The target was the SpoIIAA-like protein from Pontibacter ummariensis.

Target sequence: MPVIRSNAFAVEFDGVRGQLCLSCWDTPASEELQEGLEKALLYAEKNRVKHWLFDFRAIGTLCEEQEAWLQANFFSRMMKTMGAGNFVATVLSSECYQELLEEAGKAGLRSYNSFIIIHTFCDPVQARDWLNRSVLEPVS

Starting minibinder sequence: SEVREELSKAKTKKEVAEIFKKFAKLLPGEAQYSAKVFYNFVLKSEDLTLEDQIYLVGQFFDFMASQ

Structure prediction before any mutation:
């Protein structure tokens, strides 16, 4: 079910898996990304969706400005409004994935707090498998 | 807890950030990346109130202690 579509990306709700899926095919402008993700978060709040797939393989990583906004605004709002049990799978290109490993080691592939658990992958099948396991057996 | 006691005395966001940094240094090495990310999510947020930050930081260290 489409939630938002722009020139650079889309967010769709996968009702079978209970997941919000972001796909990029171009680099979005900051305003475009922010507006789209704000609408996606409102959708998640209304429909109680706590599982996210960010598929960034086509563009690699976001620029510093977009990444900072995501961290300080999107995820902070998720923590404030959604409570615990939020799971985020991020899929990077193999090149970006290896760069992350070189910069931060294996520790950089996972981030945990009481509200959001984030795992990073280069394989979308593994990302979806991890999200599906989290729906059945959430990590506390 | 020591973290909760210091948080109860915090009156500014700067004080909450300093408390976070102080106790994050005591976490095991495998938790350091998560602490760095949490700092960016909470302590760099313009939208969170002081009360929000105190609550979330307290929950973070409770969670880490349960690991």
């Amino acid at each position: 079910m489409p939630v938002i579509r722009s020139n650079a990306f889309a967010v769709e709700f996968d009702g079978v898996r209970g997941q919000l899926c972001l796909s990029c095919w171009d680099t979005p402008a900051s305003e475009e990304l922010q507006e789209g993700l704000e609408k996606a978060l409102l959708y998640a709040e209304k429909n109680r969706v706590k599982h996210w797939l960010f598929d960034f393989r086509a563009i690699g990583t976001l620029c510093e400005e977009q990444e900072a906004w995501l961290q300080a605004n999107f995820f902070s709002r998720m923590m404030k409004t959604m409570g615990a049990g939020n799971f985020v799978a991020t899929v990077l290109s193999s090149e970006c994935y290896q760069e992350l490993l070189e910069e931060a080691g294996k520790a950089g592939l996972r981030s945990y707090n009481s509200f959001i658990i984030i795992h990073t992958f280069c394989d979308p099948v593994q990302a979806r498998d991890w999200l599906n396991r989290s729906v059945l057996e959430p990590v506390s | 807890s020591e973290v909760r006691e210091e948080l109860s005395k915090a009156k500014t966001k700067k004080e909450v950030a300093e408390i976070f940094k102080k106790f994050a240094k005591l976490l095991p090495g495998e938790a350091q990346y998560s602490a760095k990310v949490f700092y960016n999510f909470v302590l760099k947020s313009e939208d969170l109130t002081l009360e929000d930050q105190i609550y979330l930081v307290g929950q973070f260290f409770d969670f880490m202690a349960s690991q």

All structures and mutation effects described here came from computation, and none was measured in an experiment.

The first candidate combined Y33N and Q53K and was predicted to strongly destabilize the complex. Binder Y33 had rested against target A104, A107, G108 and S111, while binder Q53 had no lasting contact. The candidate could not be placed reliably, so neither mutation could be singled out, and the starting design remained the parent.

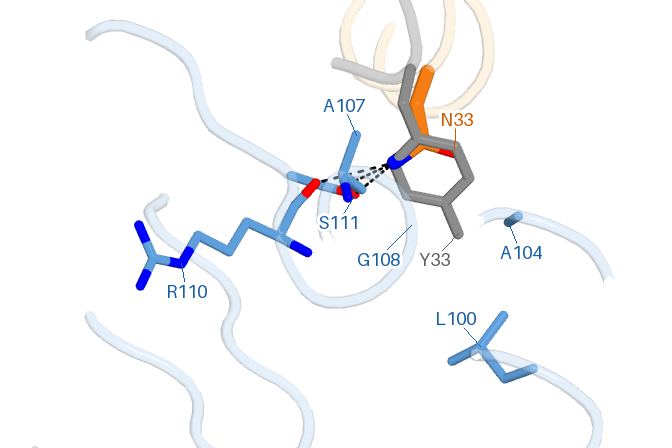
Y33N near target A104, A107, G108 and S111, with the old side chain gray, the new one orange and target residues blue. Here and below, any dashes link polar atoms that lie close in one sampled model; the text follows the consensus of the predictions, so the two can differ.

Y33N paired with Q59R was predicted to stabilize the complex, and this candidate became the parent. Binder N33 traded the ring's broad contact for hydrogen bonds to the backbone of target A107 and R110, a good use of a small amide. Binder R59 lay against target F115, as the glutamine had. Y33N was therefore not harmful in every setting, though its own contribution was not isolated.

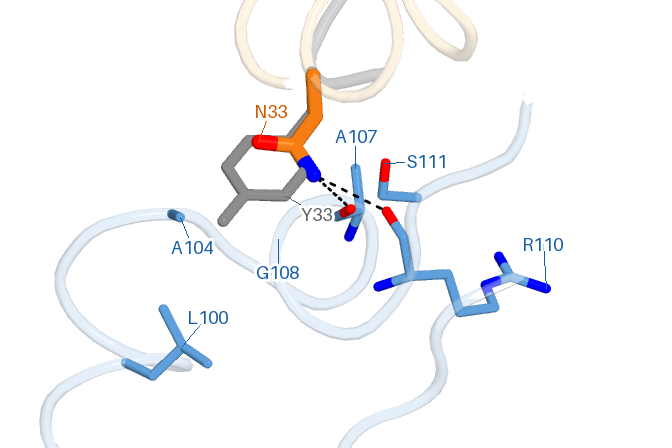
Y33N beside target A107, G108 and R110.

L43F with G58A was predicted to be helpful, and both were carried forward. Neither binder position touched the target consistently before or after, and binder V42 lost most of its contact with target M79. The contacts did not explain the gain, although alanine generally supports a helix better than glycine.

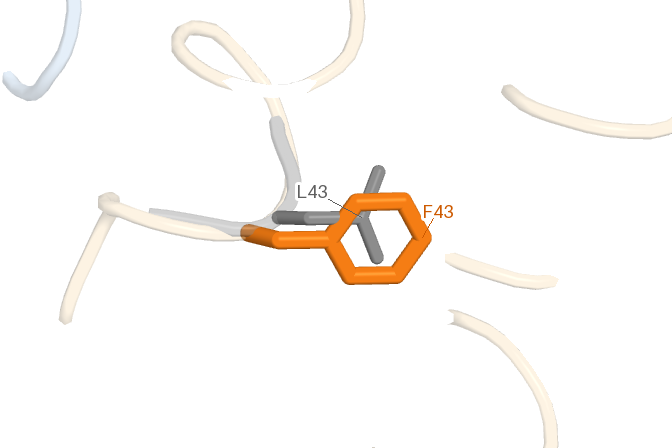
L43F, with no target residue near enough to draw.

F41K with S45D was predicted to be very harmful, leaving no dependable binding mode. Binder F41 had nestled among target Q71, F75, M79 and I118, and binder S45 had hydrogen-bonded to target S76 and the A72 backbone. Burying a charge in that largely nonpolar patch could have been costly, as could losing the hydroxyl donor.

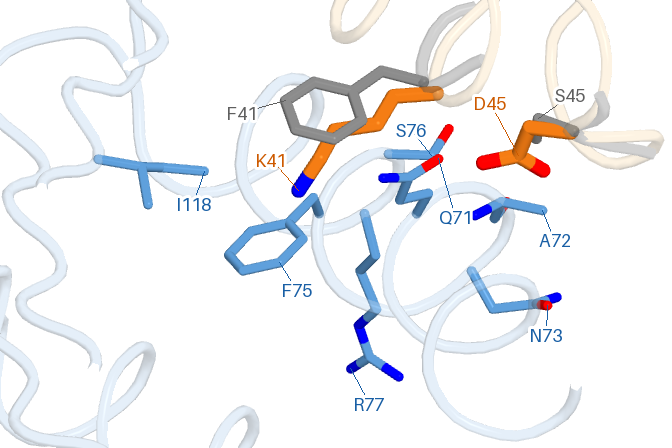
F41K and S45D overlaid on the parent's pose, near target Q71, A72, F75, S76 and I118.

Strong destabilization was also predicted for F41Y with L48A, whose placement was uncertain. Tyrosine added a hydroxyl that the patch around target F75 may not have accommodated, while alanine shortened a binder loop residue that had leaned on target K80. Either could have been responsible.

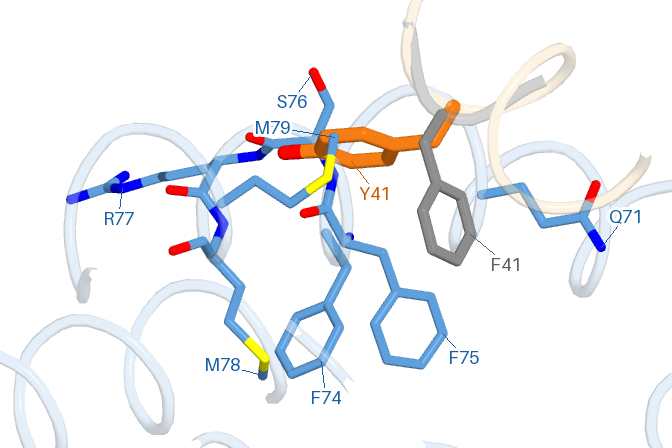
F41Y overlaid on the parent's pose, near target Q71, F75 and M79.

The candidate carrying V42R and D52N was predicted to destabilize the complex severely and had no convincing arrangement. Binder V42 had only grazed target M79, and arginine brought bulk and positive charge near target K80. Neutral binder N52 also could not keep the aspartate's salt bridge to that lysine.

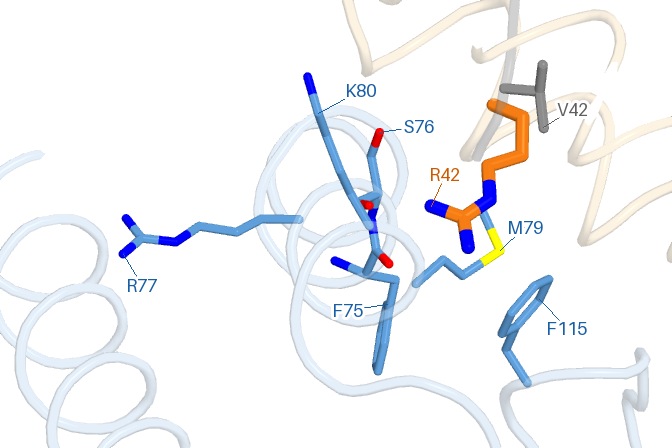
V42R overlaid on the parent's pose, near target M79, K80 and F115.

K44H and L48I together were predicted to do considerable harm, and the model could not settle on a pose. Binder K44 had merely brushed target A72, and binder L48 had contacted target K80. Isoleucine branches closer to the backbone and might have disturbed the loop, but these modest contacts did not account for so large a loss.

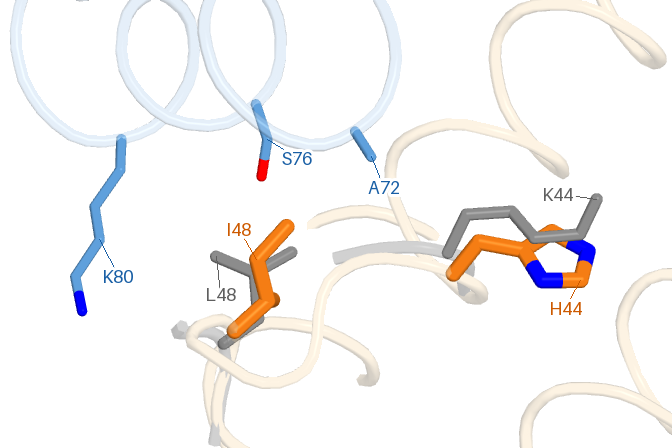
K44H and L48I overlaid on the parent's pose, near target A72, S76 and K80.

S34M with L56M was predicted to be very harmful, again without a trustworthy pose. Binder S34 had hydrogen-bonded to the backbone of target Y112, a role methionine's side chain is poorly suited to. Binder L56 had sat against target M79 and F115, so its fit may also have suffered.

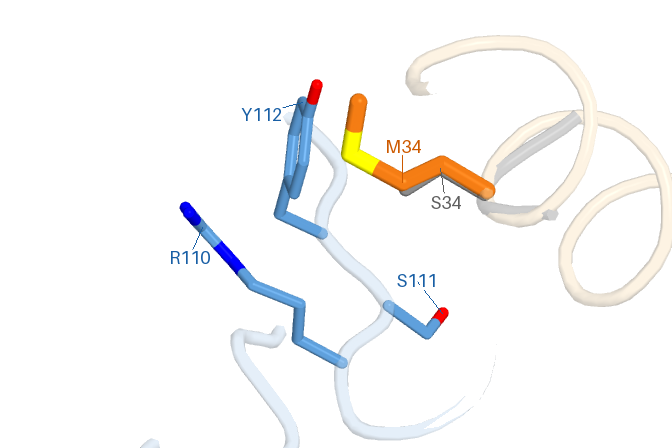
S34M overlaid on the parent's pose, near target R110, S111 and Y112.

On its own, S34K was predicted to destabilize the complex greatly, and no reliable pose emerged. Lysine can donate hydrogen bonds, but only from the end of a long chain. The close approach to the backbone of target Y112 probably called for a short polar residue.

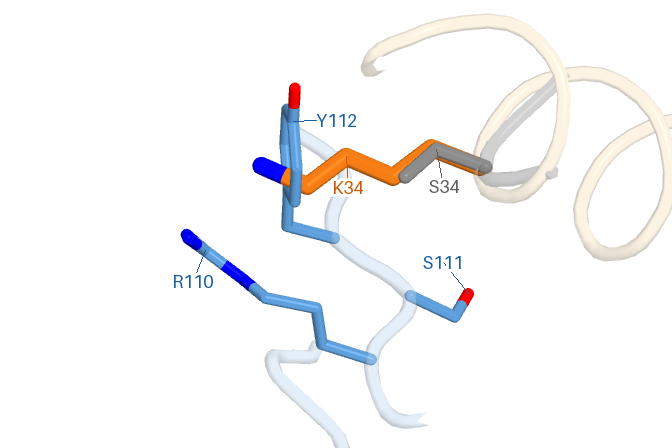
S34K overlaid on the parent's pose, near target R110, S111 and Y112.

The single mutation F41M was predicted to stabilize the complex and gave the new parent. Binder M41 kept the contacts with target Q71, F75 and M79 and the backbone hydrogen bond to target S76, but no longer reached target I118. Binder V37 gained contact with target Q71, while binder N33 lost its bond to target A107. A flexible, nonpolar chain may have fitted this patch more easily than a rigid ring.

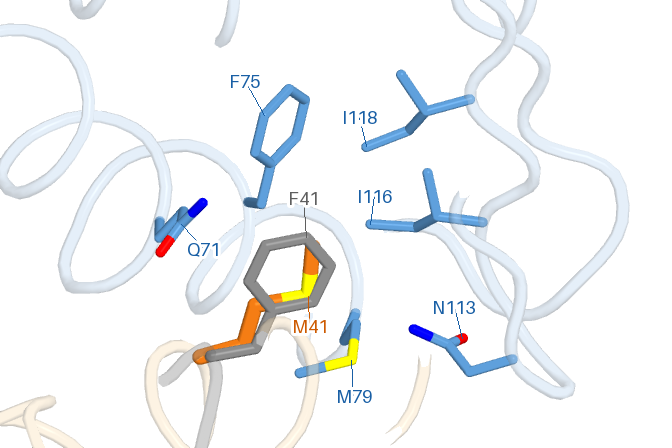
F41M among target Q71, F75, M79 and I118.

F38I was predicted to be very harmful. Binder I38 touched target M79 and N113 just as the phenylalanine had, so the contacts did not explain the loss. The flat ring may have filled the space better than a smaller, branched side chain.

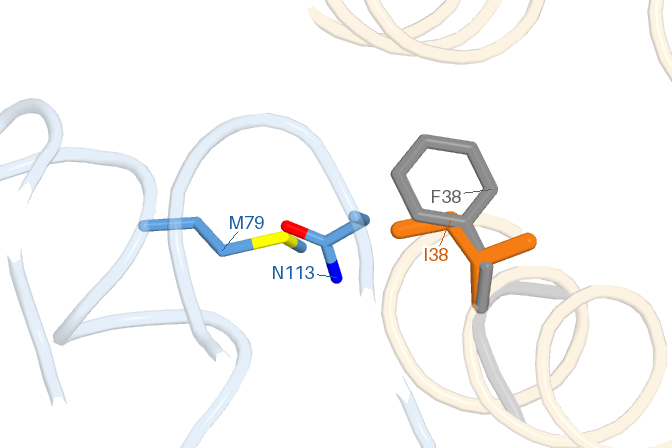
F38I beside target M79 and N113.

N33W with F63T was predicted to destabilize the complex. Binder W33 lay against target A104, A107 and G108 but gave up the hydrogen bond to the target R110 backbone. Binder T63 gained a hydrogen bond to target S114 while losing the ring's contacts with target Y112 and N113. The new interactions apparently did not repay the lost ones.

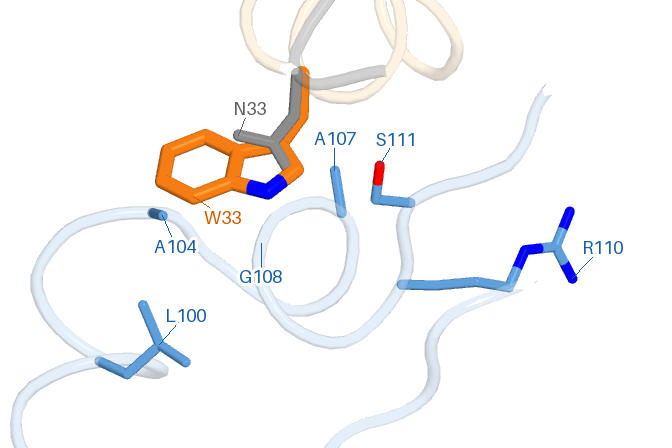
N33W near target A104, A107, G108 and R110.

A harmful effect was predicted for F60T with Q67P. Binder T60 still touched target N113 and added a hydrogen bond to the target S114 backbone, while binder position 67 made no lasting contact either way. Losing the aromatic bulk was a plausible cause, though the proline could not be excluded.

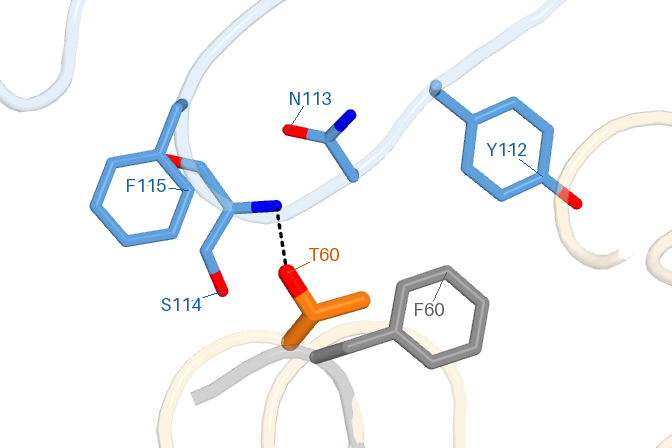
F60T near target N113, S114 and F115.

N40Y with F60S was likewise predicted to be harmful. Binder Y40 stayed against target Q71 but lost the amide's hydrogen bond to it. Binder S60 bonded to the target S114 backbone and lost contact with target N113. New hydrogen bonds elsewhere did not compensate, again hinting that binder F60 was worth more than a small polar replacement.

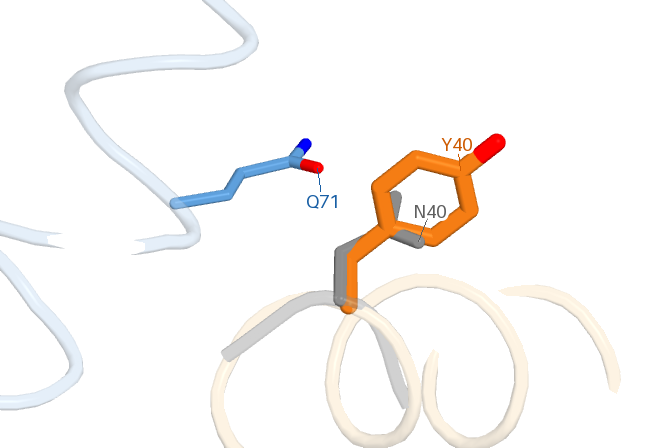
N40Y beside target Q71.

L56Q alone was predicted to destabilize the complex sharply, leaving its geometry unresolved. Binder L56 had covered target M79 and F115, nonpolar side chains that would offer a buried amide little hydrogen bonding in return for the water it shed.

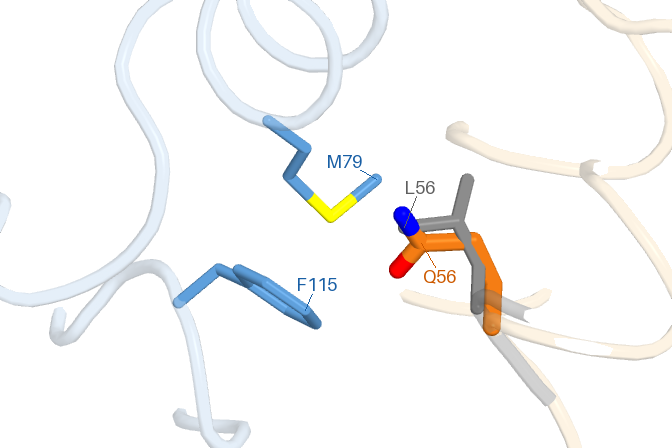
L56Q near target M79 and F115.

D52E was predicted to be harmless but no improvement, so the parent was kept. Binder E52 preserved the salt bridge to target K80 and added some packing against it. The negative charge seemed to matter more than side-chain length.

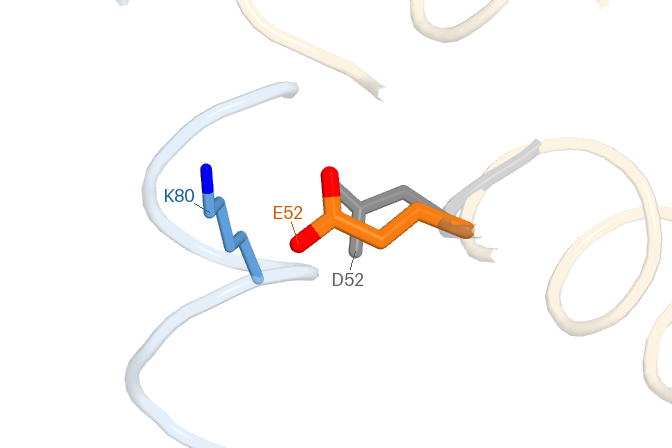
D52E beside target K80.

For V42W with S45T, the prediction was severe destabilization, with no credible pose. Tryptophan was far bulkier than binder V42, which had barely reached target M79. Threonine kept a hydroxyl, but its methyl group may have hindered the bonds that binder S45 had made to target A72 and S76.

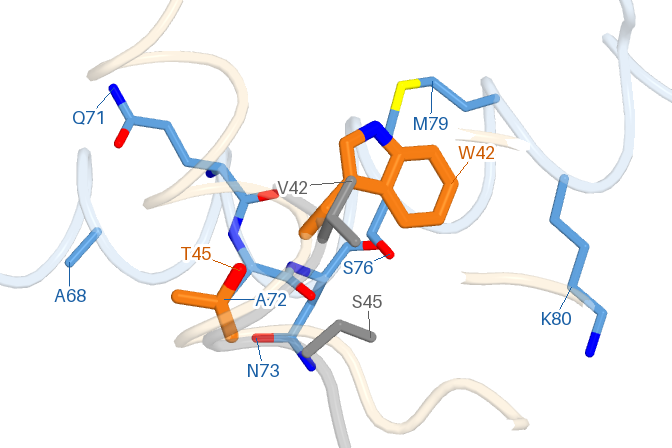
V42W and S45T overlaid on the parent's pose, near target A72, S76, M79 and K80.

S34L with V37Q was predicted to be harmful. Binder L34 still touched target S111 and Y112 but lost the hydrogen bond to the Y112 backbone. Binder Q37 bonded to target S111 in place of valine's packing against target Q71 and S111. Binder N33 also lost its bond to target R110, and binder M64 its contact with target Y112, suggesting that the wider fit had loosened.

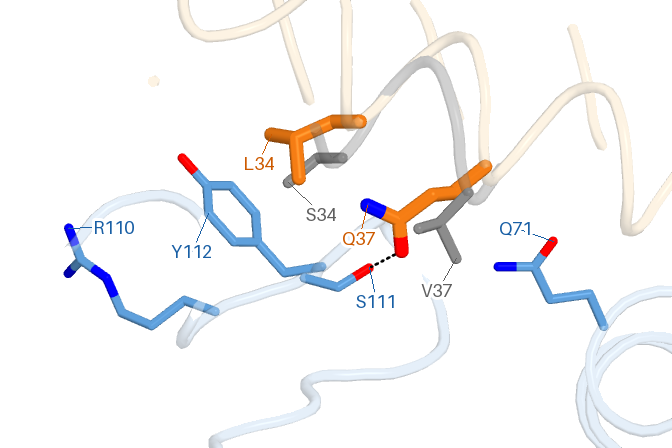
S34L and V37Q near target Q71, R110, S111 and Y112.

V42Y by itself was predicted to destabilize the complex strongly and could not be positioned with confidence. Together with the arginine and tryptophan candidates, this suggested that the slight contact between binder V42 and target M79 did not mean there was room for a large side chain.

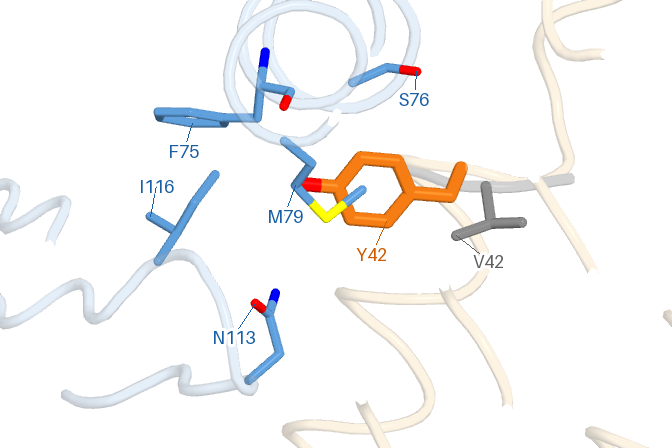
V42Y overlaid on the parent's pose, near target F75, S76, M79 and N113.

The best design overall carried Y33N, F41M, L43F, G58A and Q59R. It was predicted to form a much more stable complex than the starting design, with a confidently modelled interface.

Final sequence: SEVREELSKAKTKKEVAEIFKKFAKLLPGEAQNSAKVFYNMVFKSEDLTLEDQIYLVARFFDFMASQ

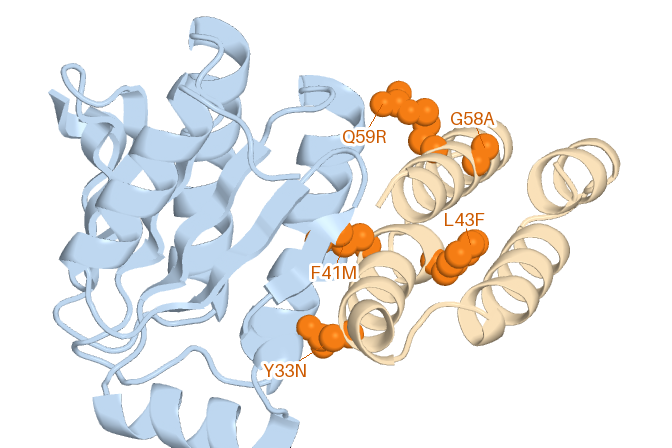
The final complex, with the target pale blue, the binder pale orange and side chains that differ from the start as orange spheres.

The predictions favored a nonpolar center over target F75, M79 and F115, supplied by a flexible methionine at binder position 41, an aromatic ring at 38 and leucine at 56. Binder V37, Y55, R59, F60, F63 and M64 extended the packing, mainly along target S111 to F115, although their individual contributions were not isolated.

Around that center, the predictions favored short polar side chains: binder N33 and S34 for the backbone of target R110 and Y112, binder N40 for target Q71, and binder S45 for target A72 and S76. Either acidic residue at binder position 52 served target K80.

The clearest changes to avoid in the binder, each tested alone, were lysine at 34, isoleucine at 38, a large ring at 42 and a polar amide at 56. Paired mutations also argued, less firmly, against charge or a hydroxyl at 41, changes at 45 and 48, and trading the rings at 60 and 63 for small hydrogen-bonding residues.